Researcher: The surface this nanobody covers is a helix, neighbouring strands and a loop of the HicA-like toxin from Orchidvirus.

Target: MANEPELVILTSSWEHRLKWEKIRSIAFAIGSDKDSGHSIYVTSHDGSDLTINVLTDLELVEKTIKYVHERRIPYQVRFKQ

Starting nanobody: EVQLVESGGGLVQPGGSLTLSCAASGSNYRIEIMAWYRQAPGKKRELVAGILSVGVPFYMDSVKGRFTISRDNAKNSVYLQMNSLRAEDTAVYYCTAVATSRVTGSPEQYWGQGTLVTVSS

Folding the sequences together gives this model.
């Protein structure tokens, strides 16, 4: 983890690898019921956006927030309505 | 079901301090994220601060450096230390939690009744 060059987000369907130096900011949207999934919105320094749908795997979301926090990447957390 | 019980609200002078507490109780749920929202008269409810089950906090910009959130996972409790209070912090403060059902694995968000914080001379 400390020497990992990339943030790795492994969902049930996909693996997403994002180089830390390319990430400008991340927004985390937490689902609030069984029909809402969690979402991770990554904005890169080149202005591109990536949306990662994480279904109901809150453990993955919390782990990702922790890694982003430790790397001092700007981030926000909000709850979906 | 999960119940959230808030306490610690009251009247305080500008520049003063208060500590809000919230205890979660319930069976067949794991309490994950806990957070505080506030709602001032005529305004939308807004996130103030939250804390992950692993202890990582997050704050709205206007309270950073003044408010500190912490949790005690053994008691399923969350605390909001509010320092350097300003009139604009006056609101009803609501505790909220996202909990995962141990039966279905589904997340559900729960809310407390609210506790009033008034910052006034």
């Amino acid at each position: 983890m400390a020497n990992e060059p990339e943030l790795v987000i492994l969902t049930s369907s996909w693996e997403h690898r994002l180089k830390w130096e390319k990430i400008r900011s991340i927004a985390f949207a937490i689902g609030s019921d069984k029909d809402s999934g969690h979402s991770i919105y990554v904005t890169s320094h080149d202005g591109s956006d990536l949306t990662i749908n994480v279904l109901t795997d809150l453990e993955l979301v919390e782990k990702t927030i922790k890694y982003v926090h430790e790397r001092r990447i700007p981030y926000q957390v909000r709850f979906k309505q | 079901e999960v119940q959230l019980v808030e306490s610690g609200g009251g009247l305080v002078q500008p520049g003063g301090s208060l500590t809000l507490s919230c205890a979660a109780s319930g069976s067949n749920y794991r309490i994950e994220i806990m957070a505080w929202y506030r709602q001032a008269p005529g305004k939308k409810r807004e996130l103030v601060a939250g804390i992950l089950s692993v202890g990582v906090p997050f704050y709205m910009d206007s309270v950073k450096g003044r408010f500190t959130i912490s949790r005690d996972n053994a008691k399923n409790s969350v605390y909001l230390q509010m320092n350097s209070l300003r009139a604009e912090d006056t609101a009803v403060y609501y505790c909220t939690a996202v909990a995962t059902s141990r039966v279905t694995g589904s997340p559900e968000q729960y809310w407390g009744q609210g506790t009033l914080v008034t910052v006034s001379s």

How do they meet?

Modeller: CDR2 lies against the target's helix and reaches its strand residues Tyr75 and Val77. CDR1, CDR3 and the framework gather around target Phe79, while CDR3 also meets the loop. Numbering is sequential along each chain. All structures and effects on binding here are computed, not measured. Each round alters the incumbent, the best nanobody so far.

Researcher: What does phenylalanine 58 to histidine do in CDR2?

Modeller: Predicted affinity decreases. Phe58 rests against target Val77, which probably suits a more polar ring less well, though the variant has no reliable structure.

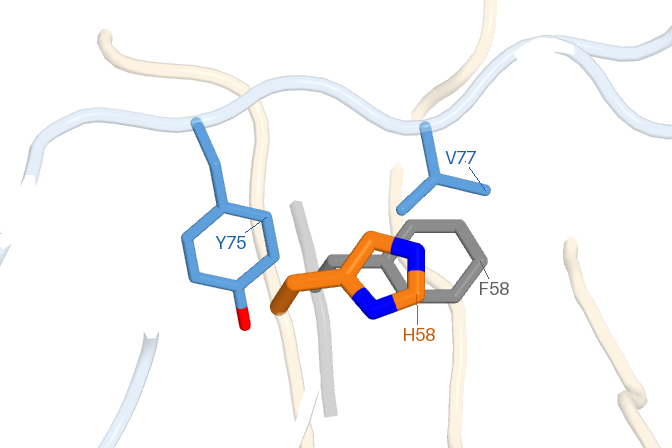
Phenylalanine 58 to histidine, with the old side chain gray, the new orange, and target Tyr75 and Val77 blue. Each close-up shows one of several predicted models, with close polar atoms joined by dashes; some don't hold up in repeat predictions, and the text doesn't count them.

Researcher: And isoleucine 33 to threonine in CDR1, with serine 106 to arginine in CDR3?

Modeller: The pair comes out behind in the prediction. Ile33 contacts target Ile30, Glu62 and Phe79, while Ser106 only grazes target Lys34. The variant's placement is uncertain, and neither swap can be blamed alone.

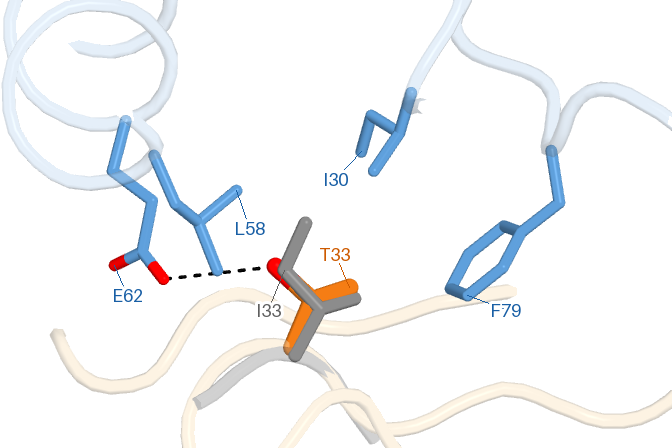
Isoleucine 33 to threonine, near target Ile30, Glu62 and Phe79.

Researcher: What about leucine 52 to tryptophan with serine 53 to threonine, both in CDR2?

Modeller: Predicted affinity increases, and both swaps carry forward. Leu52 touches target Glu62 and Ile65; Trp52 also reaches Ile30, Leu58 and Val61. Thr53 loses the hydrogen bonds Ser53 makes to target Glu62. Broader hydrophobic coverage may outweigh that loss, but the two effects aren't separated.

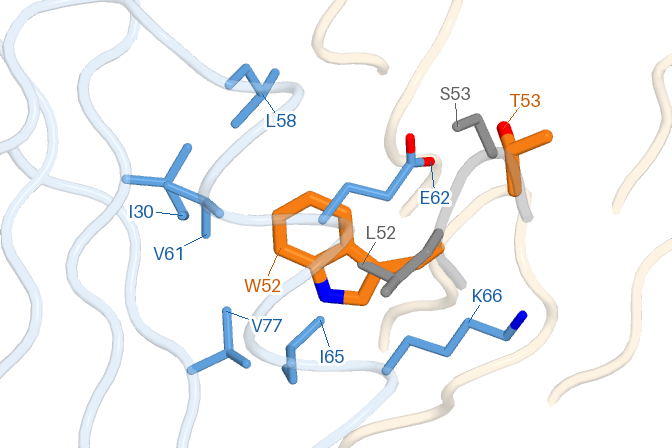
Leucine 52 to tryptophan and serine 53 to threonine, near target Ile30, Glu62 and Ile65.

Researcher: Proline 107 to serine, in CDR3?

Modeller: The modelled interaction gets stronger, so Ser107 joins the incumbent. Proline's packing against target Asp33, His38 and Thr56 gives way to a hydrogen bond between the backbones of Ser107 and target Lys34. Serine has the backbone NH that proline lacks, which may allow this pairing.

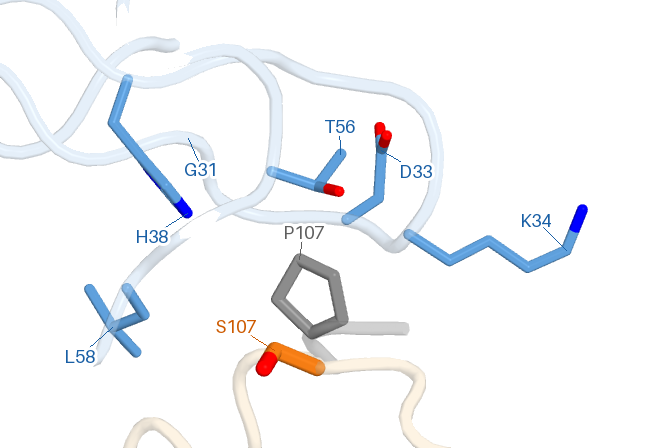
Proline 107 to serine, near target Asp33, Lys34 and His38.

Researcher: How does phenylalanine 58 to tyrosine fare?

Modeller: It comes out far behind in the prediction. Phe58 now touches target Val77 and Phe79. Burying a hydroxyl there could be costly, though no dependable model shows it.

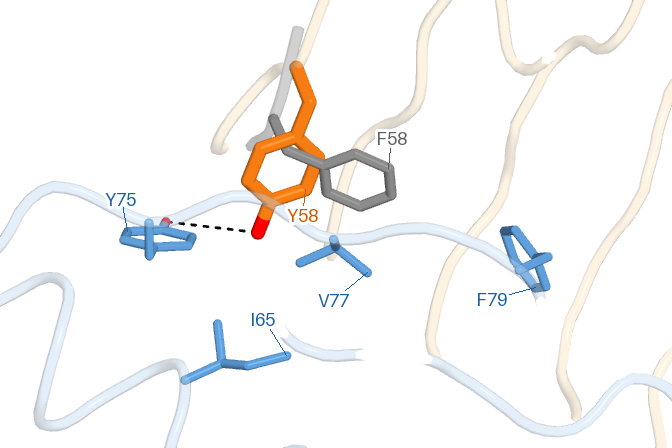
Phenylalanine 58 to tyrosine, near target Val77 and Phe79.

Researcher: Isoleucine 33 to threonine again, with valine 56 to isoleucine in CDR2?

Modeller: Predicted affinity decreases sharply. Ile33 meets target Ile30 and Phe79; Val56 nestles among target Ile65, Lys66, His69 and Tyr75. Added polarity at one site or bulk at the other might be responsible, but the new contacts are unresolved.

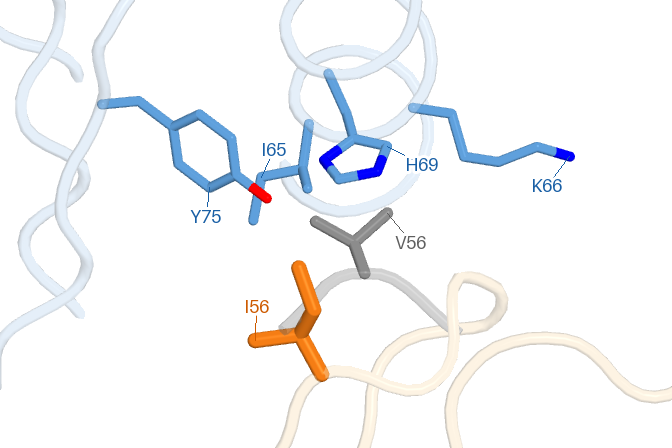
Valine 56 to isoleucine, near target Ile65, His69 and Tyr75.

Researcher: Serine 107 to glycine?

Modeller: The modelled interaction gets weaker. The backbone bond to target Lys34 survives, so the contacts don't explain it. Glycine's flexibility might make the loop costlier to order.

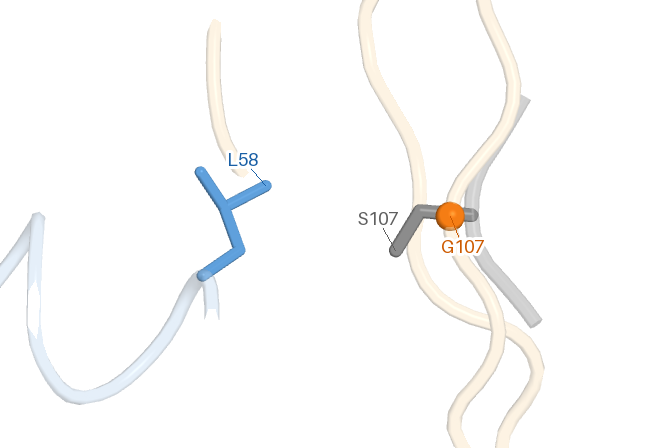
Serine 107 to glycine, with target Leu58.

Researcher: What happens with proline 57 to threonine in CDR2?

Modeller: There is a large decrease in predicted affinity. Pro57 makes a backbone hydrogen bond to target Tyr75, which Thr57 hardly reaches. New backbone bonds from Thr53 and Val54 to target Glu62 apparently don't compensate. Proline's rigidity may hold this stretch against the strand.

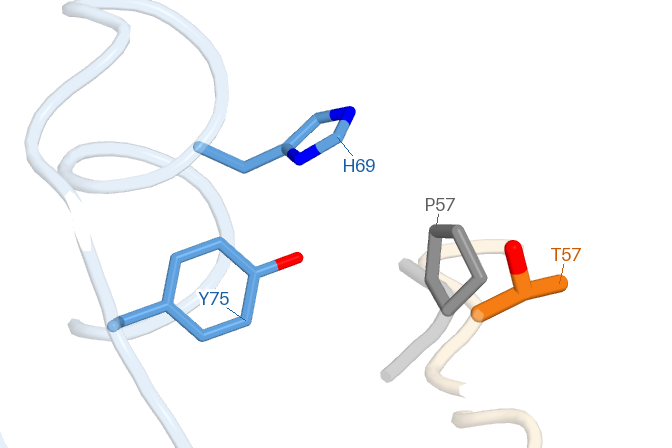
Proline 57 to threonine, near target His69 and Tyr75.

Researcher: Glutamate 32 to aspartate in CDR1, together with tryptophan 52 to tyrosine?

Modeller: The modelled interaction gets much weaker. Glu32 touches target Leu58 and sits near the similarly charged target Glu62, while Trp52 covers the hydrophobic patch. Aspartate keeps the charge with less reach, and tyrosine adds a hydroxyl. The variant can't be placed reliably, and either swap could matter.

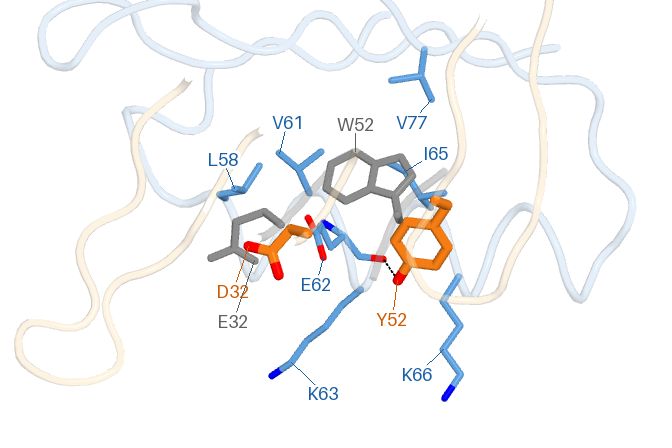
Tryptophan 52 to tyrosine and glutamate 32 to aspartate, near target Leu58, Glu62 and Ile65.

Researcher: Isoleucine 33 to leucine?

Modeller: It comes out behind in the prediction. Leu33 keeps target Phe79 but loses Ile30, and the nanobody's Ala35 also parts from Phe79. The two side chains are isomers, so branching seems to matter.

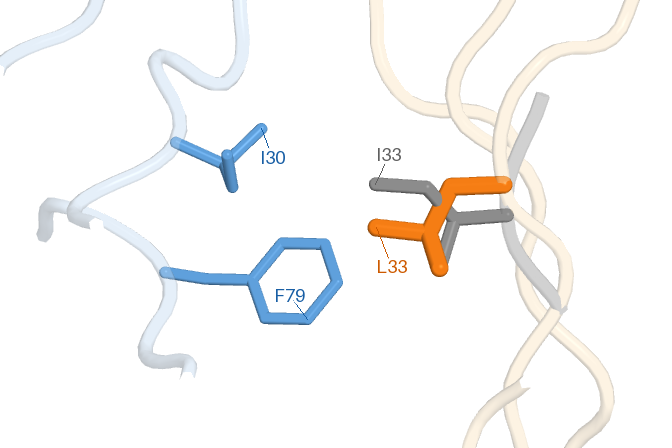
Isoleucine 33 to leucine, near target Ile30 and Phe79.

Researcher: And tryptophan 52 to serine?

Modeller: Predicted affinity decreases steeply. Ser52 merely brushes target Glu62, giving up Ile30, Leu58, Val61 and Ile65. A salt bridge from the nanobody's Arg30 to target Glu62 also goes. A small polar side chain presumably leaves the patch unfilled.

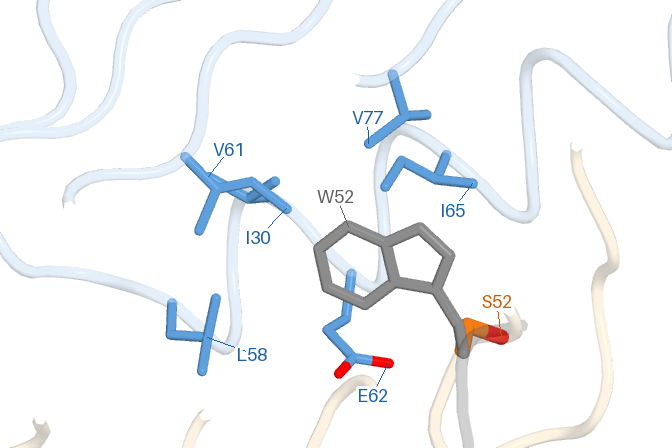
Tryptophan 52 to serine, near target Ile30, Val61 and Ile65.

Researcher: And tryptophan 52 to phenylalanine?

Modeller: This comes out ahead in the prediction and becomes the incumbent. Phe52 trades target Leu58 for Val77 and keeps tryptophan's other contacts. Arg30 loses its salt bridge here too, but Thr53 gains hydrogen bonds to target Glu62. The smaller ring may let CDR2 settle more closely.

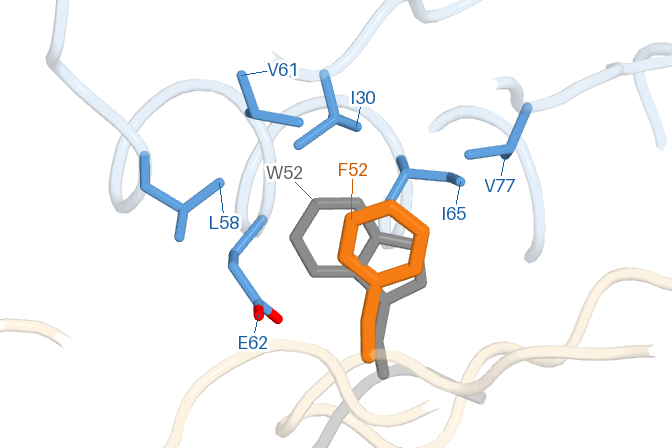
Tryptophan 52 to phenylalanine, near target Leu58, Glu62 and Val77.

Researcher: Phenylalanine 52 to tyrosine, on its own?

Modeller: The modelled interaction gets far weaker. Phe52 is surrounded by target Ile30, Val61, Glu62, Ile65 and Val77. No trustworthy structure emerges, but this largely nonpolar site may offer a hydroxyl neither room nor a partner.

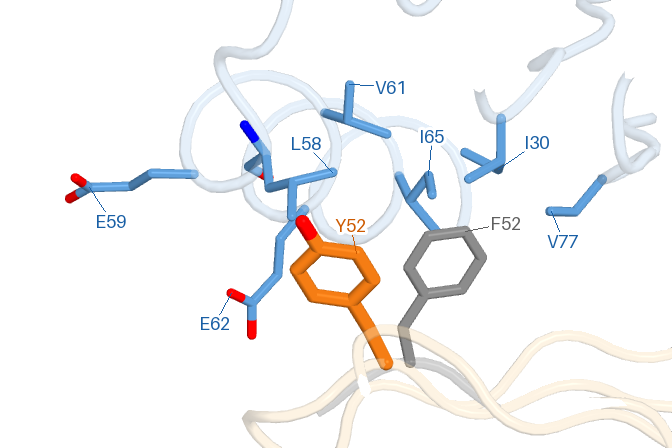
Phenylalanine 52 to tyrosine, near target Ile30, Val61 and Val77.

Researcher: What about phenylalanine 58 to isoleucine?

Modeller: Predicted affinity decreases greatly. The ring spans target Val77 and Phe79, whereas isoleucine's contacts are uncertain. Hydrophobicity alone appears insufficient.

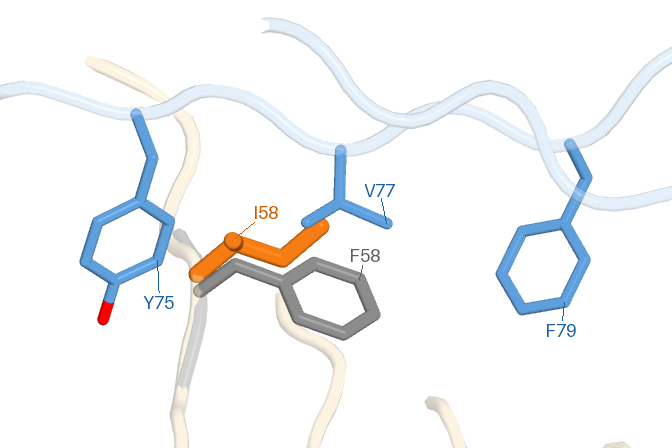
Phenylalanine 58 to isoleucine, laid onto the earlier pose, near target Val77 and Phe79.

Researcher: Phenylalanine 58 to leucine?

Modeller: That falls far behind in the prediction. Leu58 touches target Ile30 and Arg78 as well as Val77 and Phe79, but the nanobody shifts, and its Ile33 loses target Ile30 and Phe79. Even a new salt bridge from Glu32 to target Lys66 doesn't rescue it. The flat ring may help set the binder's orientation.

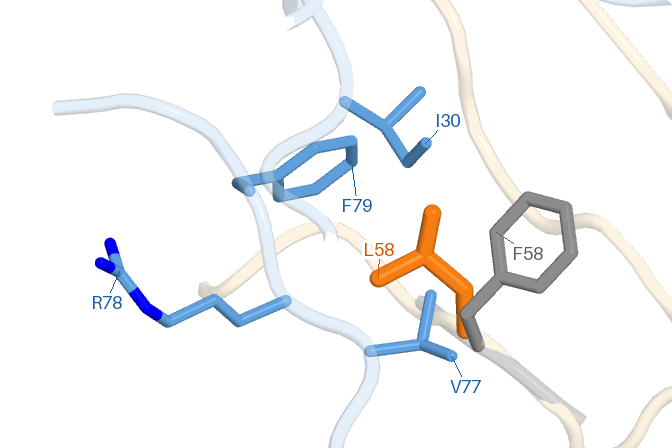
Phenylalanine 58 to leucine, with the old binder laid onto the new pose, near target Ile30, Val77, Arg78 and Phe79.

Researcher: How about phenylalanine 52 to histidine?

Modeller: A much weaker modelled interaction results. Histidine's position is unclear, but a smaller, polar ring is probably a poor substitute against target Ile30, Val61, Ile65 and Val77.

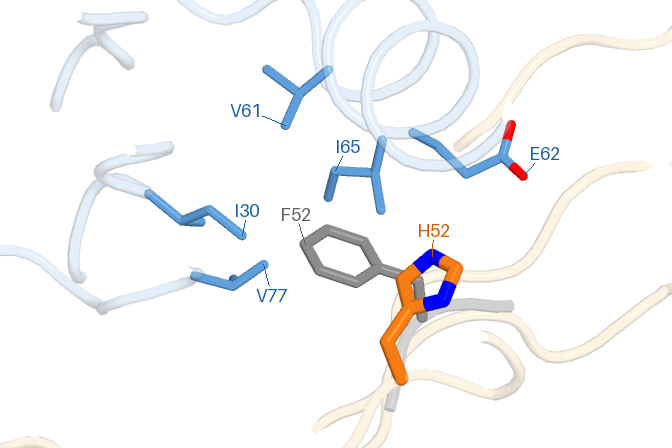
Phenylalanine 52 to histidine, near target Ile30, Val61 and Ile65.

Researcher: Valine 54 to glycine, in CDR2?

Modeller: Predicted affinity decreases substantially. Gly54 keeps the backbone bond to target Glu62 but loses valine's contact with Lys66. Neighbouring backbone bonds rearrange, and Phe52 leaves target Val77, suggesting that valine also supports the loop's shape.

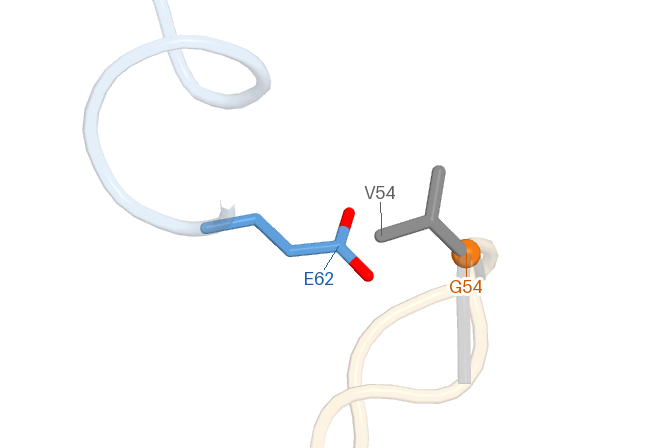
Valine 54 to glycine, with the old binder laid onto the new pose, near target Glu62.

Researcher: Threonine 53 to asparagine?

Modeller: Predicted affinity is essentially unchanged, so the incumbent stays. Asn53 only skims target Glu62, and the hydrogen bonds to it from Thr53 and Val54 disappear. Those bonds may contribute little overall.

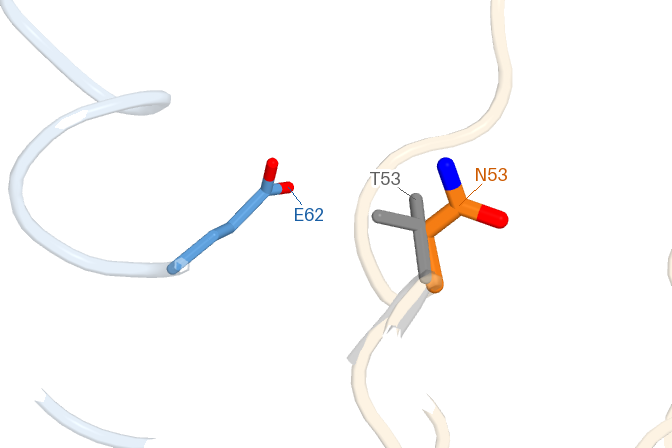
Threonine 53 to asparagine, near target Glu62.

Researcher: Which design is best overall?

Modeller: The one carrying Phe52, Thr53 and Ser107, which comes out far ahead of the start in the prediction, with a confidently modelled interface.

Its sequence: EVQLVESGGGLVQPGGSLTLSCAASGSNYRIEIMAWYRQAPGKKRELVAGIFTVGVPFYMDSVKGRFTISRDNAKNSVYLQMNSLRAEDTAVYYCTAVATSRVTGSSEQYWGQGTLVTVSS

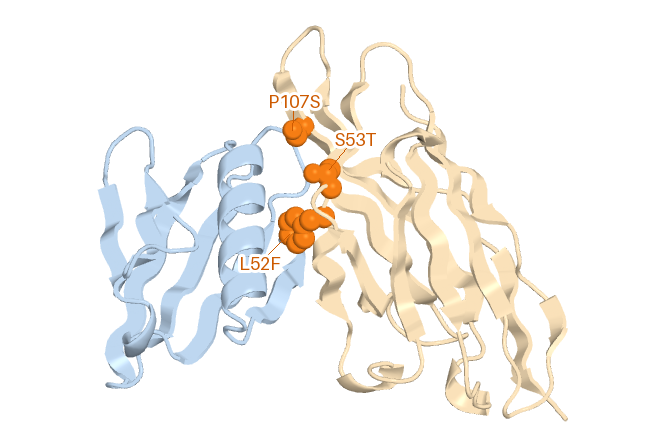
The final complex, with the target pale blue, the binder pale orange and side chains differing from the start as orange spheres.

Researcher: What does this target want from a binder?

Modeller: The predictions favor two phenylalanines in CDR2: Phe52 in the hydrophobic patch between the target's helix and strands, and Phe58 across target Val77 and Phe79. Around them, they prefer Ile33 against target Ile30 and Phe79, Val54 against target Lys66, and backbone hydrogen bonds from Pro57 to target Tyr75 and from Ser107 to target Lys34. Binder position 53 accepts threonine or asparagine.

In the binder, they argue against tyrosine or histidine at either phenylalanine, a small polar residue at 52, aliphatic replacements at 58, leucine at 33, threonine at 57, proline at 107, and glycine at 54 or 107.